A tryptophan on one of the target's helices lay among the residues covered by the nanobody, in a mostly helical site that also included leucines, alanines, an asparagine and a glutamate. The target was a PadR N-terminal domain-containing transcription regulator from Gammaproteobacteria.

Target sequence: MSDTEPHLKKFQKELSTGTVSLVLLAVLAQSGEPLYGYQIAKRLEQTGDPLLGGKQSALYPVLRNLSAAGLADSHVEPSVSGPPRRYYRITPLGRRVLAEWRTSWDTTRQSVDAVLEGQLR

Starting nanobody (VHH) sequence: EVQLVESGGGLVQPGGSLTLSCAASGFTFSNFMMAWYRQAPGKKRELVAGVFPRGRLIYMDSVKGRFTISRDNAKNSVYLQMNSLRAEDTAVYYCAAASPFASNFAYWGQGTLVTVSS

Co-folded model of the target and the binder:
């Protein structure tokens, strides 16, 4: 095991924790239809980002918080072949909040990159 | 530990005014969107007003012109000035804090009851 691996894992976990709400809200905004947990997890896997995790059970607390804040709505649909499914969609408030948070992300990304470029000179 | 403590709720006549306050601790206040939500009996919790870290304001349509949200980053506090109150403003009002960069997306206070009695 390399000396750097524990530090990289910690860094990756901290990034995941700090970005998952933003990414989930963006996934819902990009969808033309409501999505349930499996579909959301599949969309996250397609981004290729290891910080988000693949299991839908890890996403439920975040989706619950988005719904409680009014940024997402949910509804339950019966399923012929299994338990009922909870579908999520972004709300108009969620779209406005996402636009503001996207600006905050862009500013943060540019600031971090500027520092890293200065240290690499 | 994150804490959001609301105060200022009470009973008021239609047309009256109240100021709600929320004192926050346990997080970097200036980095969070601060908001007031309300929940009337039998209704979903809904955003009333919000203020982003950069100062942008959001209000629900029915309170525009009557309510003013403000924040004081030096005091870690957010306020809701409510004027021209109506019976439909009766609800429990909750202070909330949200950020896309926090480990928890939103934090919630215990709520303070506002009753507008006709």

All structures and outcomes were computed, not measured, with each edit's effect inferred from how a predictive model rated the interface. Residues are numbered sequentially along each chain, not by an antibody scheme.

In the starting design, CDR3 residues P100 and F105 met that tryptophan, target W101, while binder F101 lay against target S104 and W105. CDR2 covered target V97, E100 and T103, and the framework reached target A68, A69 and L93. Each mutant was made from the current lead, initially this design, and compared with it.

The first mutant, A to L at position 106 in CDR3, was strongly favored by the calculation and became the current lead. The alanine had made no lasting contact, whereas the leucine rested against target N65 and A69. Binder F105 and W108 gave up their own contacts with A69, so the longer side chain probably covered this patch better than its neighbors had.

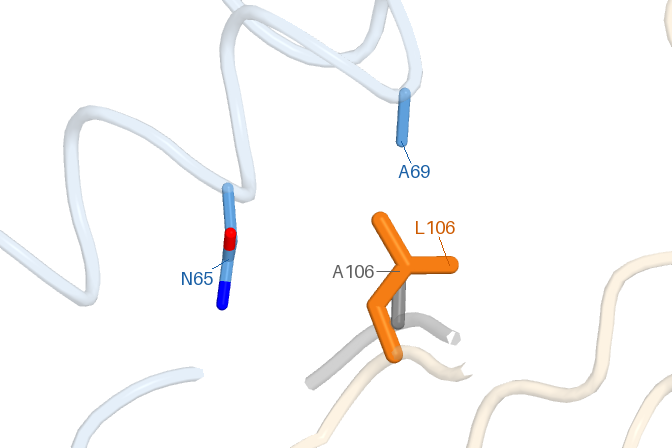
A to L at position 106 beside target N65 and A69, with the old side chain in gray, the new one in orange and target residues in blue. In every panel, a dashed line is a polar contact in that particular model; the discussion ignores those that don't recur across predictions.

With N to D at position 104, the modelled interaction stayed about the same, and the edit was not kept. Both versions of this CDR3 residue only grazed target N65, which may explain why adding a negative charge mattered so little.

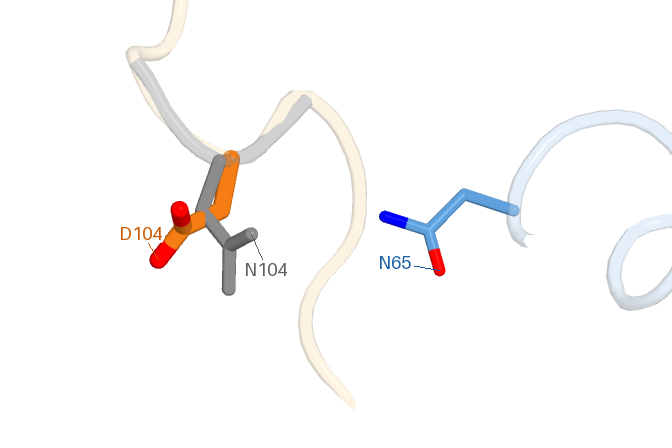
N to D at position 104, shown with target N65.

A to L at position 98 made the modelled interaction much stronger, and this mutant became the current lead. The CDR3 alanine had no stable contact with the target, and the leucine only brushed target A69 and L71. Such light contact did not explain so large a gain. The leucine may have filled space beside a nonpolar patch or helped support the loop.

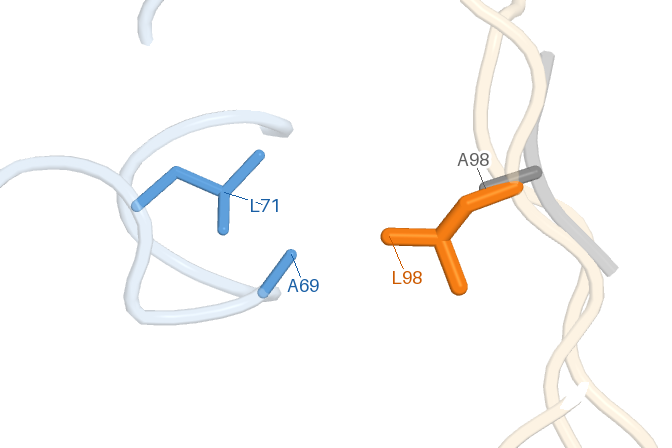
A to L at position 98, with target A69 and L71.

The next mutant combined R to N at position 56 with F to Y at position 105, and the calculation disfavored it, so neither edit was kept. In CDR2, the salt bridge from R56 to target E100 gave way to a hydrogen bond, while binder R54 took up a salt bridge to the same glutamate. In CDR3, the tyrosine stayed against target S21 and N65 but lost the phenylalanine's contacts with L66 and W101. A hydroxyl may have been unwelcome among those nonpolar side chains, although either edit could have caused the decline.

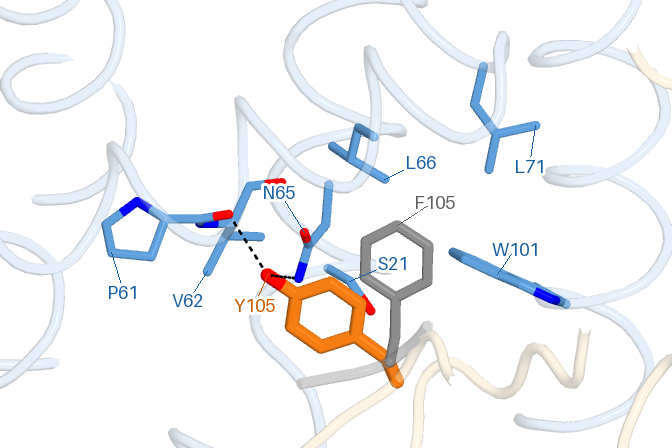
F to Y at position 105, among target residues including S21, N65, L66 and W101.

The calculation was indifferent to L to F at position 57, and the current lead stood. Neither side chain at this CDR2 position held a contact with the target, so the ring apparently had nothing to add.

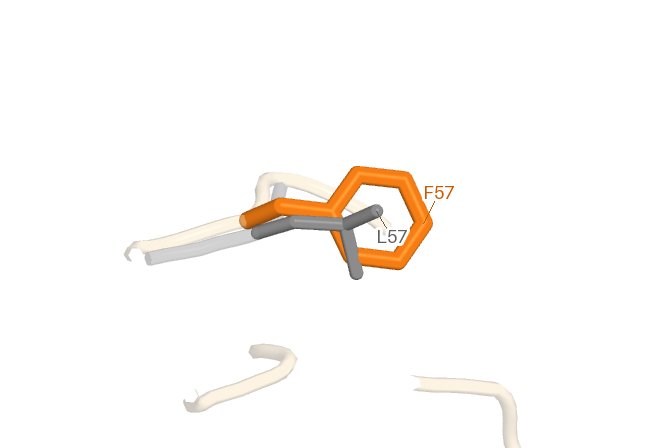
L to F at position 57, with no target residue near enough to draw.

P to L at position 100 left the modelled interaction essentially unchanged and was not carried forward. The CDR3 proline had lain against target W101, with a backbone hydrogen bond to target S21. The leucine lacked that bond but touched target S21, L22, V97 and W101. Binder P53 and S99 also gained contact with W101, and binder R54 formed a salt bridge with target E100. However, binder F105 lost target W101 and binder I58 lost target L93, so the gains and losses may have cancelled.

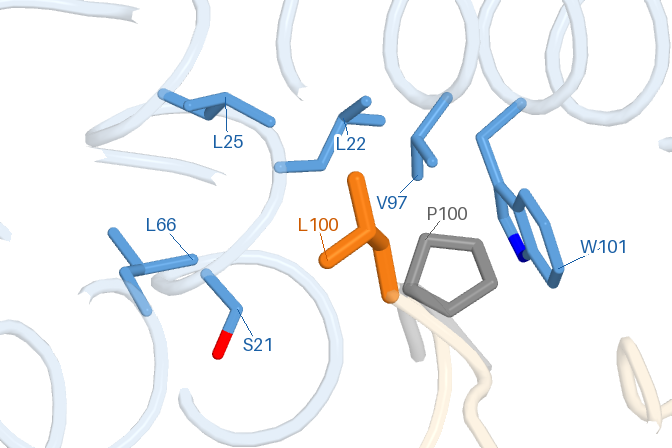
P to L at position 100, with nearby target residues including S21, L22, V97 and W101.

S to G at position 99 was neither favored nor disfavored, and the serine stayed. Both residues made only glancing contact with target W101, suggesting that the serine's hydroxyl contributed little from this part of CDR3.

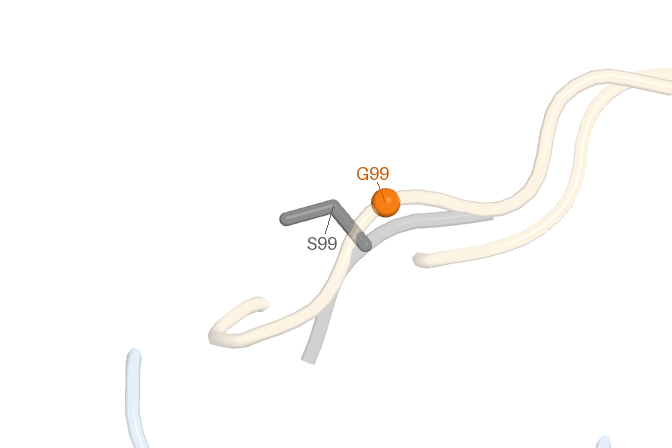
S to G at position 99, with no target residue within drawing distance.

For the mutant with W in place of proline, P to W at position 100, the calculation showed no real preference, and the current lead was retained. The tryptophan kept the backbone hydrogen bond to target S21, spread across target G18, T19, L22, W101, S104 and W105, and hydrogen-bonded to S104. Binder R54 also gained a salt bridge to target E100. Yet binder F101 lost its hold on target S104 and W105, so the large ring seemed partly to take over surface that its neighbor had already covered.

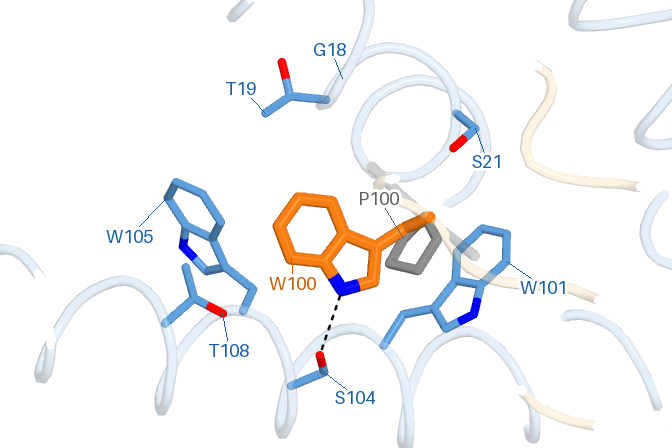
P to W at position 100, among target residues including G18, S21, W101, S104 and W105.

The modelled interaction got weaker with L to F at position 106, which was set aside. The leucine had spanned target N65 and A69, whereas the phenylalanine lay against A68 and A69. A flat, rigid ring probably fitted this stretch of helix less well than a branched aliphatic side chain.

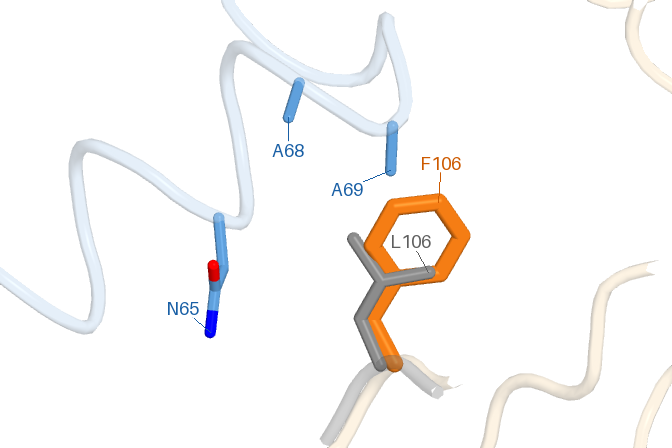
L to F at position 106, beside target N65, A68 and A69.

F to H at position 105 was disfavored by the calculation and dropped. The phenylalanine had nestled among target S21, N65, L66 and W101, and the histidine held none of these contacts steadily. A smaller, more polar ring was probably a poor match for the leucine and tryptophan there, in keeping with the contacts that tyrosine had lost earlier.

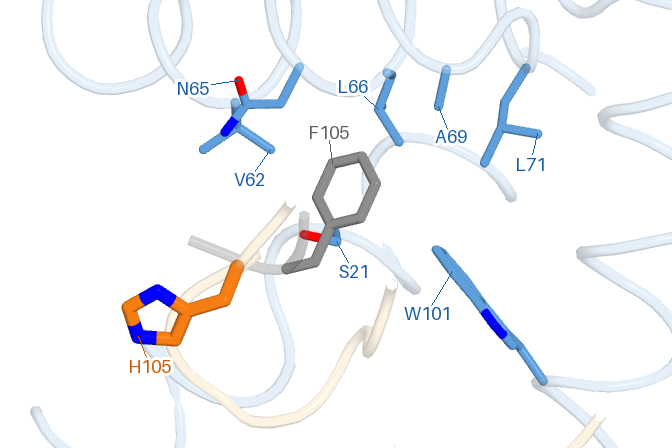
F to H at position 105, with surrounding target residues including S21, N65, L66 and W101.

Pairing P to T at position 100 with L to M at position 106 made the modelled interaction much weaker, and the current lead remained. The threonine only skimmed target G18, S21 and W101, without the proline's backbone hydrogen bond to S21. The methionine kept target A69 but lost N65. CDR3 thus appeared to loosen at both positions, and the cost could not be divided between the edits.

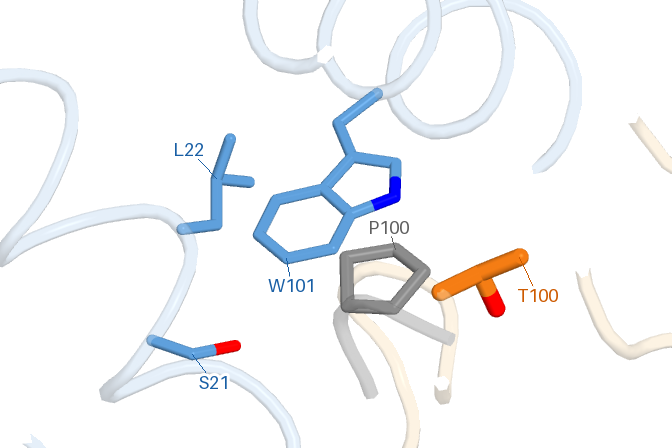
P to T at position 100, shown with target S21, L22 and W101.

L to Y at position 98 was strongly disfavored, so the leucine was kept. The tyrosine pressed against target L71 and W101, whereas the leucine had only lightly touched A69 and L71. The added contact did not account for the decline. With leucine far ahead of both alanine and tyrosine, the space probably suited a medium nonpolar side chain, and tyrosine may have crowded it or buried an unpaired hydroxyl.

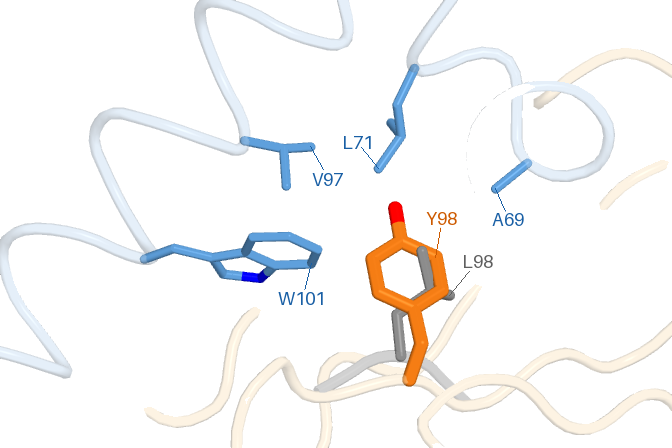
L to Y at position 98, with target A69, L71, V97 and W101.

A mutant carrying R to S at position 56 and S to Y at position 99 was favored by the calculation and became the current lead. The serine at 56 replaced the arginine's salt bridge to target E100 with hydrogen bonds to both target R96 and E100. A small neutral hydroxyl can sit between opposite charges, where an arginine might be repelled by one of them. The tyrosine at 99 made no persistent contact, losing the old serine's faint touch on target W101. Elsewhere, binder M33 gained target V97 and binder F105 gained target L71, while binder I58 left target L93. The tyrosine could have acted through the shape of the loop, so neither edit could be credited alone.

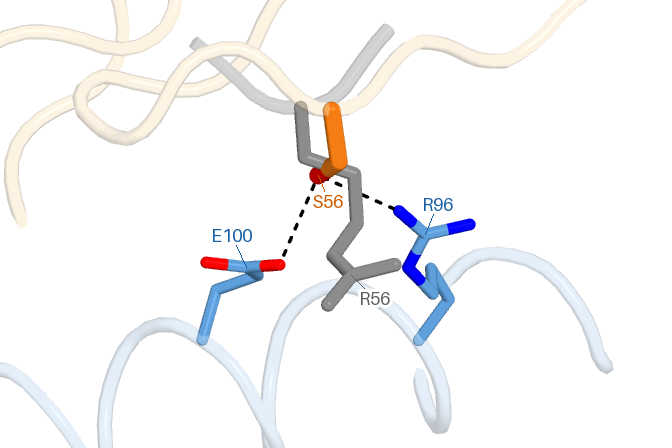
R to S at position 56, beside target R96 and E100.

F to Y at position 52 together with F to Y at position 105 was heavily disfavored and went no further. In the current lead, F52 of CDR2 lay against target R96, V97 and E100, and F105 of CDR3 against target S21, N65, L66, L71 and W101. The mutant could not be placed reliably on the target, which left the contacts of both tyrosines unknown.

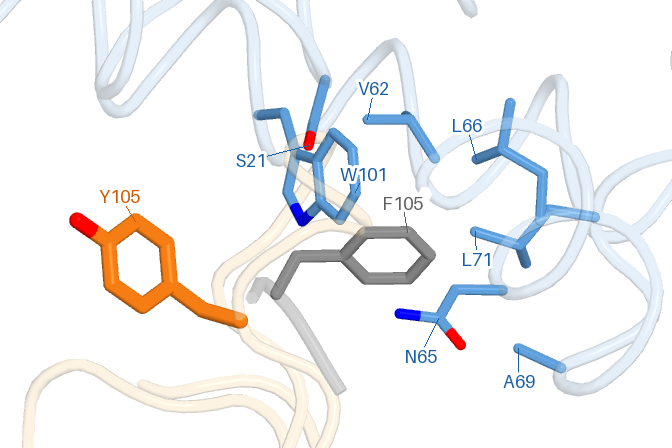
F to Y at position 105, with the mutant overlaid on the earlier design's pose near target S21, N65, L66, L71 and W101.

On its own, F to Y at position 52 also made the modelled interaction much weaker, and it was not kept. Again no dependable binding arrangement emerged. Adding a hydroxyl to the ring that had rested on target R96, V97 and E100 was therefore enough for a large loss, perhaps because it found neither room nor a partner. The preceding pair consequently said little about tyrosine at position 105.

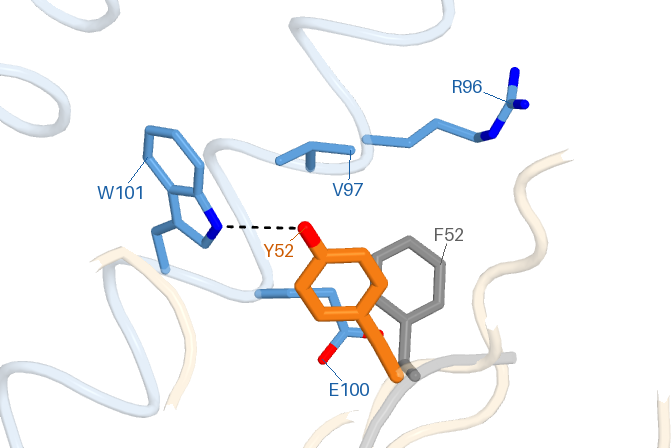
F to Y at position 52, shown with target R96, V97, E100 and W101.

The combination of P to Y at position 100 and L to Y at position 106 was strongly disfavored by the calculation, leaving the current lead in place. Binder Y100 kept the proline's contact with target W101 and added L22, W105 and a backbone hydrogen bond to S21. Binder Y106 kept target N65 and A69 and hydrogen-bonded to N65. Binder L98, F101 and F105 gained target L71, G18 and A69, respectively. Against this, binder F101 lost target S104 and W105, and binder N104 lost a hydrogen bond to target N65. The bulky rings may have distorted CDR3, but the contacts did not clearly explain the size of the drop.

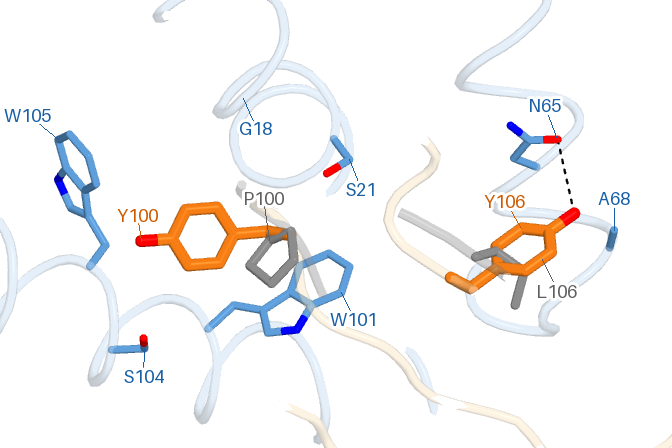
P to Y at position 100 and L to Y at position 106, among target residues including S21, N65, W101 and W105.

L to I at position 57 made no appreciable difference to the modelled interaction and was not adopted. Either isomer only just reached target R96. Binder R54 gained a salt bridge with target E100 while binder M33 lost target V97, and position 57 again looked peripheral.

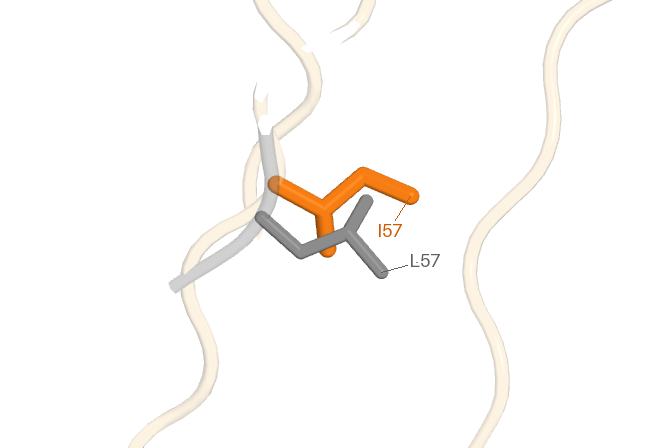
L to I at position 57, with no target residue close enough to be shown.

With R to S at position 54, the modelled interaction held about level, and the arginine was retained. This CDR2 residue had leaned on target T103, whereas the serine hydrogen-bonded to target E100. Binder S56 lost its own bond to E100, so one serine apparently just stood in for the other.

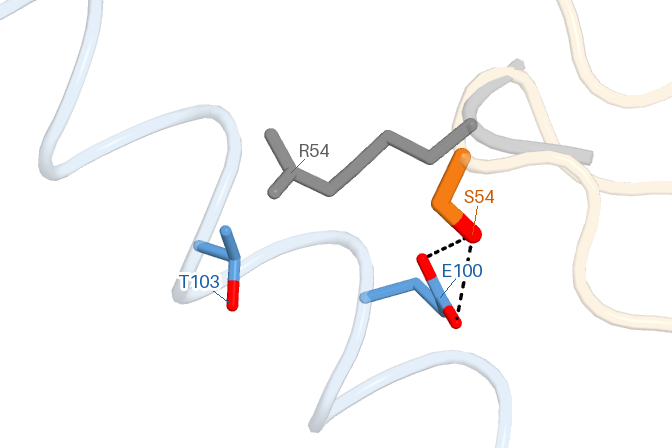
R to S at position 54, beside target E100 and T103.

The best design of the series carried A to L at position 106, A to L at position 98, R to S at position 56 and S to Y at position 99. The calculation favored it strongly over the start, and its interface was predicted with confidence.

Final nanobody sequence: EVQLVESGGGLVQPGGSLTLSCAASGFTFSNFMMAWYRQAPGKKRELVAGVFPRGSLIYMDSVKGRFTISRDNAKNSVYLQMNSLRAEDTAVYYCAALYPFASNFLYWGQGTLVTVSS

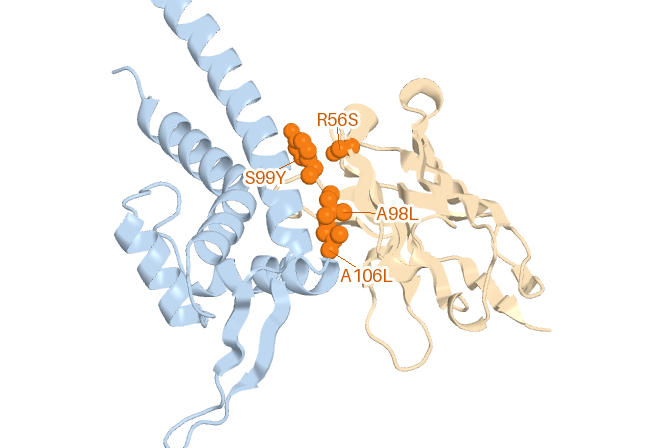
The whole final complex, with the target in pale blue, the binder in pale orange and the side chains that differ from the start as orange spheres.

Against this target, the predictions favored nonpolar side chains of well-matched size. In CDR3, that meant leucine at 106 across target N65 and A69, leucine at 98 near target A69 and L71, and phenylalanine at 105 against target L66, L71 and W101. In CDR2, they favored phenylalanine at 52 over target V97, along with a serine at 56 linking target R96 and E100, although that serine was only tested together with tyrosine at 99. Binder F101 and the framework residues Y37, L47 and W108 also belonged to the modelled interface, with Y37 hydrogen-bonded to the backbone of target A69, but none was varied.

The predictions argued against tyrosine at binder positions 52 and 98, histidine at 105 and phenylalanine at 106. Tyrosine at 105, threonine or tyrosine at 100, and methionine or tyrosine at 106 were tried only in disfavored pairs, so the case against each was less certain. The single edits at 54, 57, 99 and 104 changed little, and at 100 neither leucine nor tryptophan was favored over proline, even though both covered more of the target.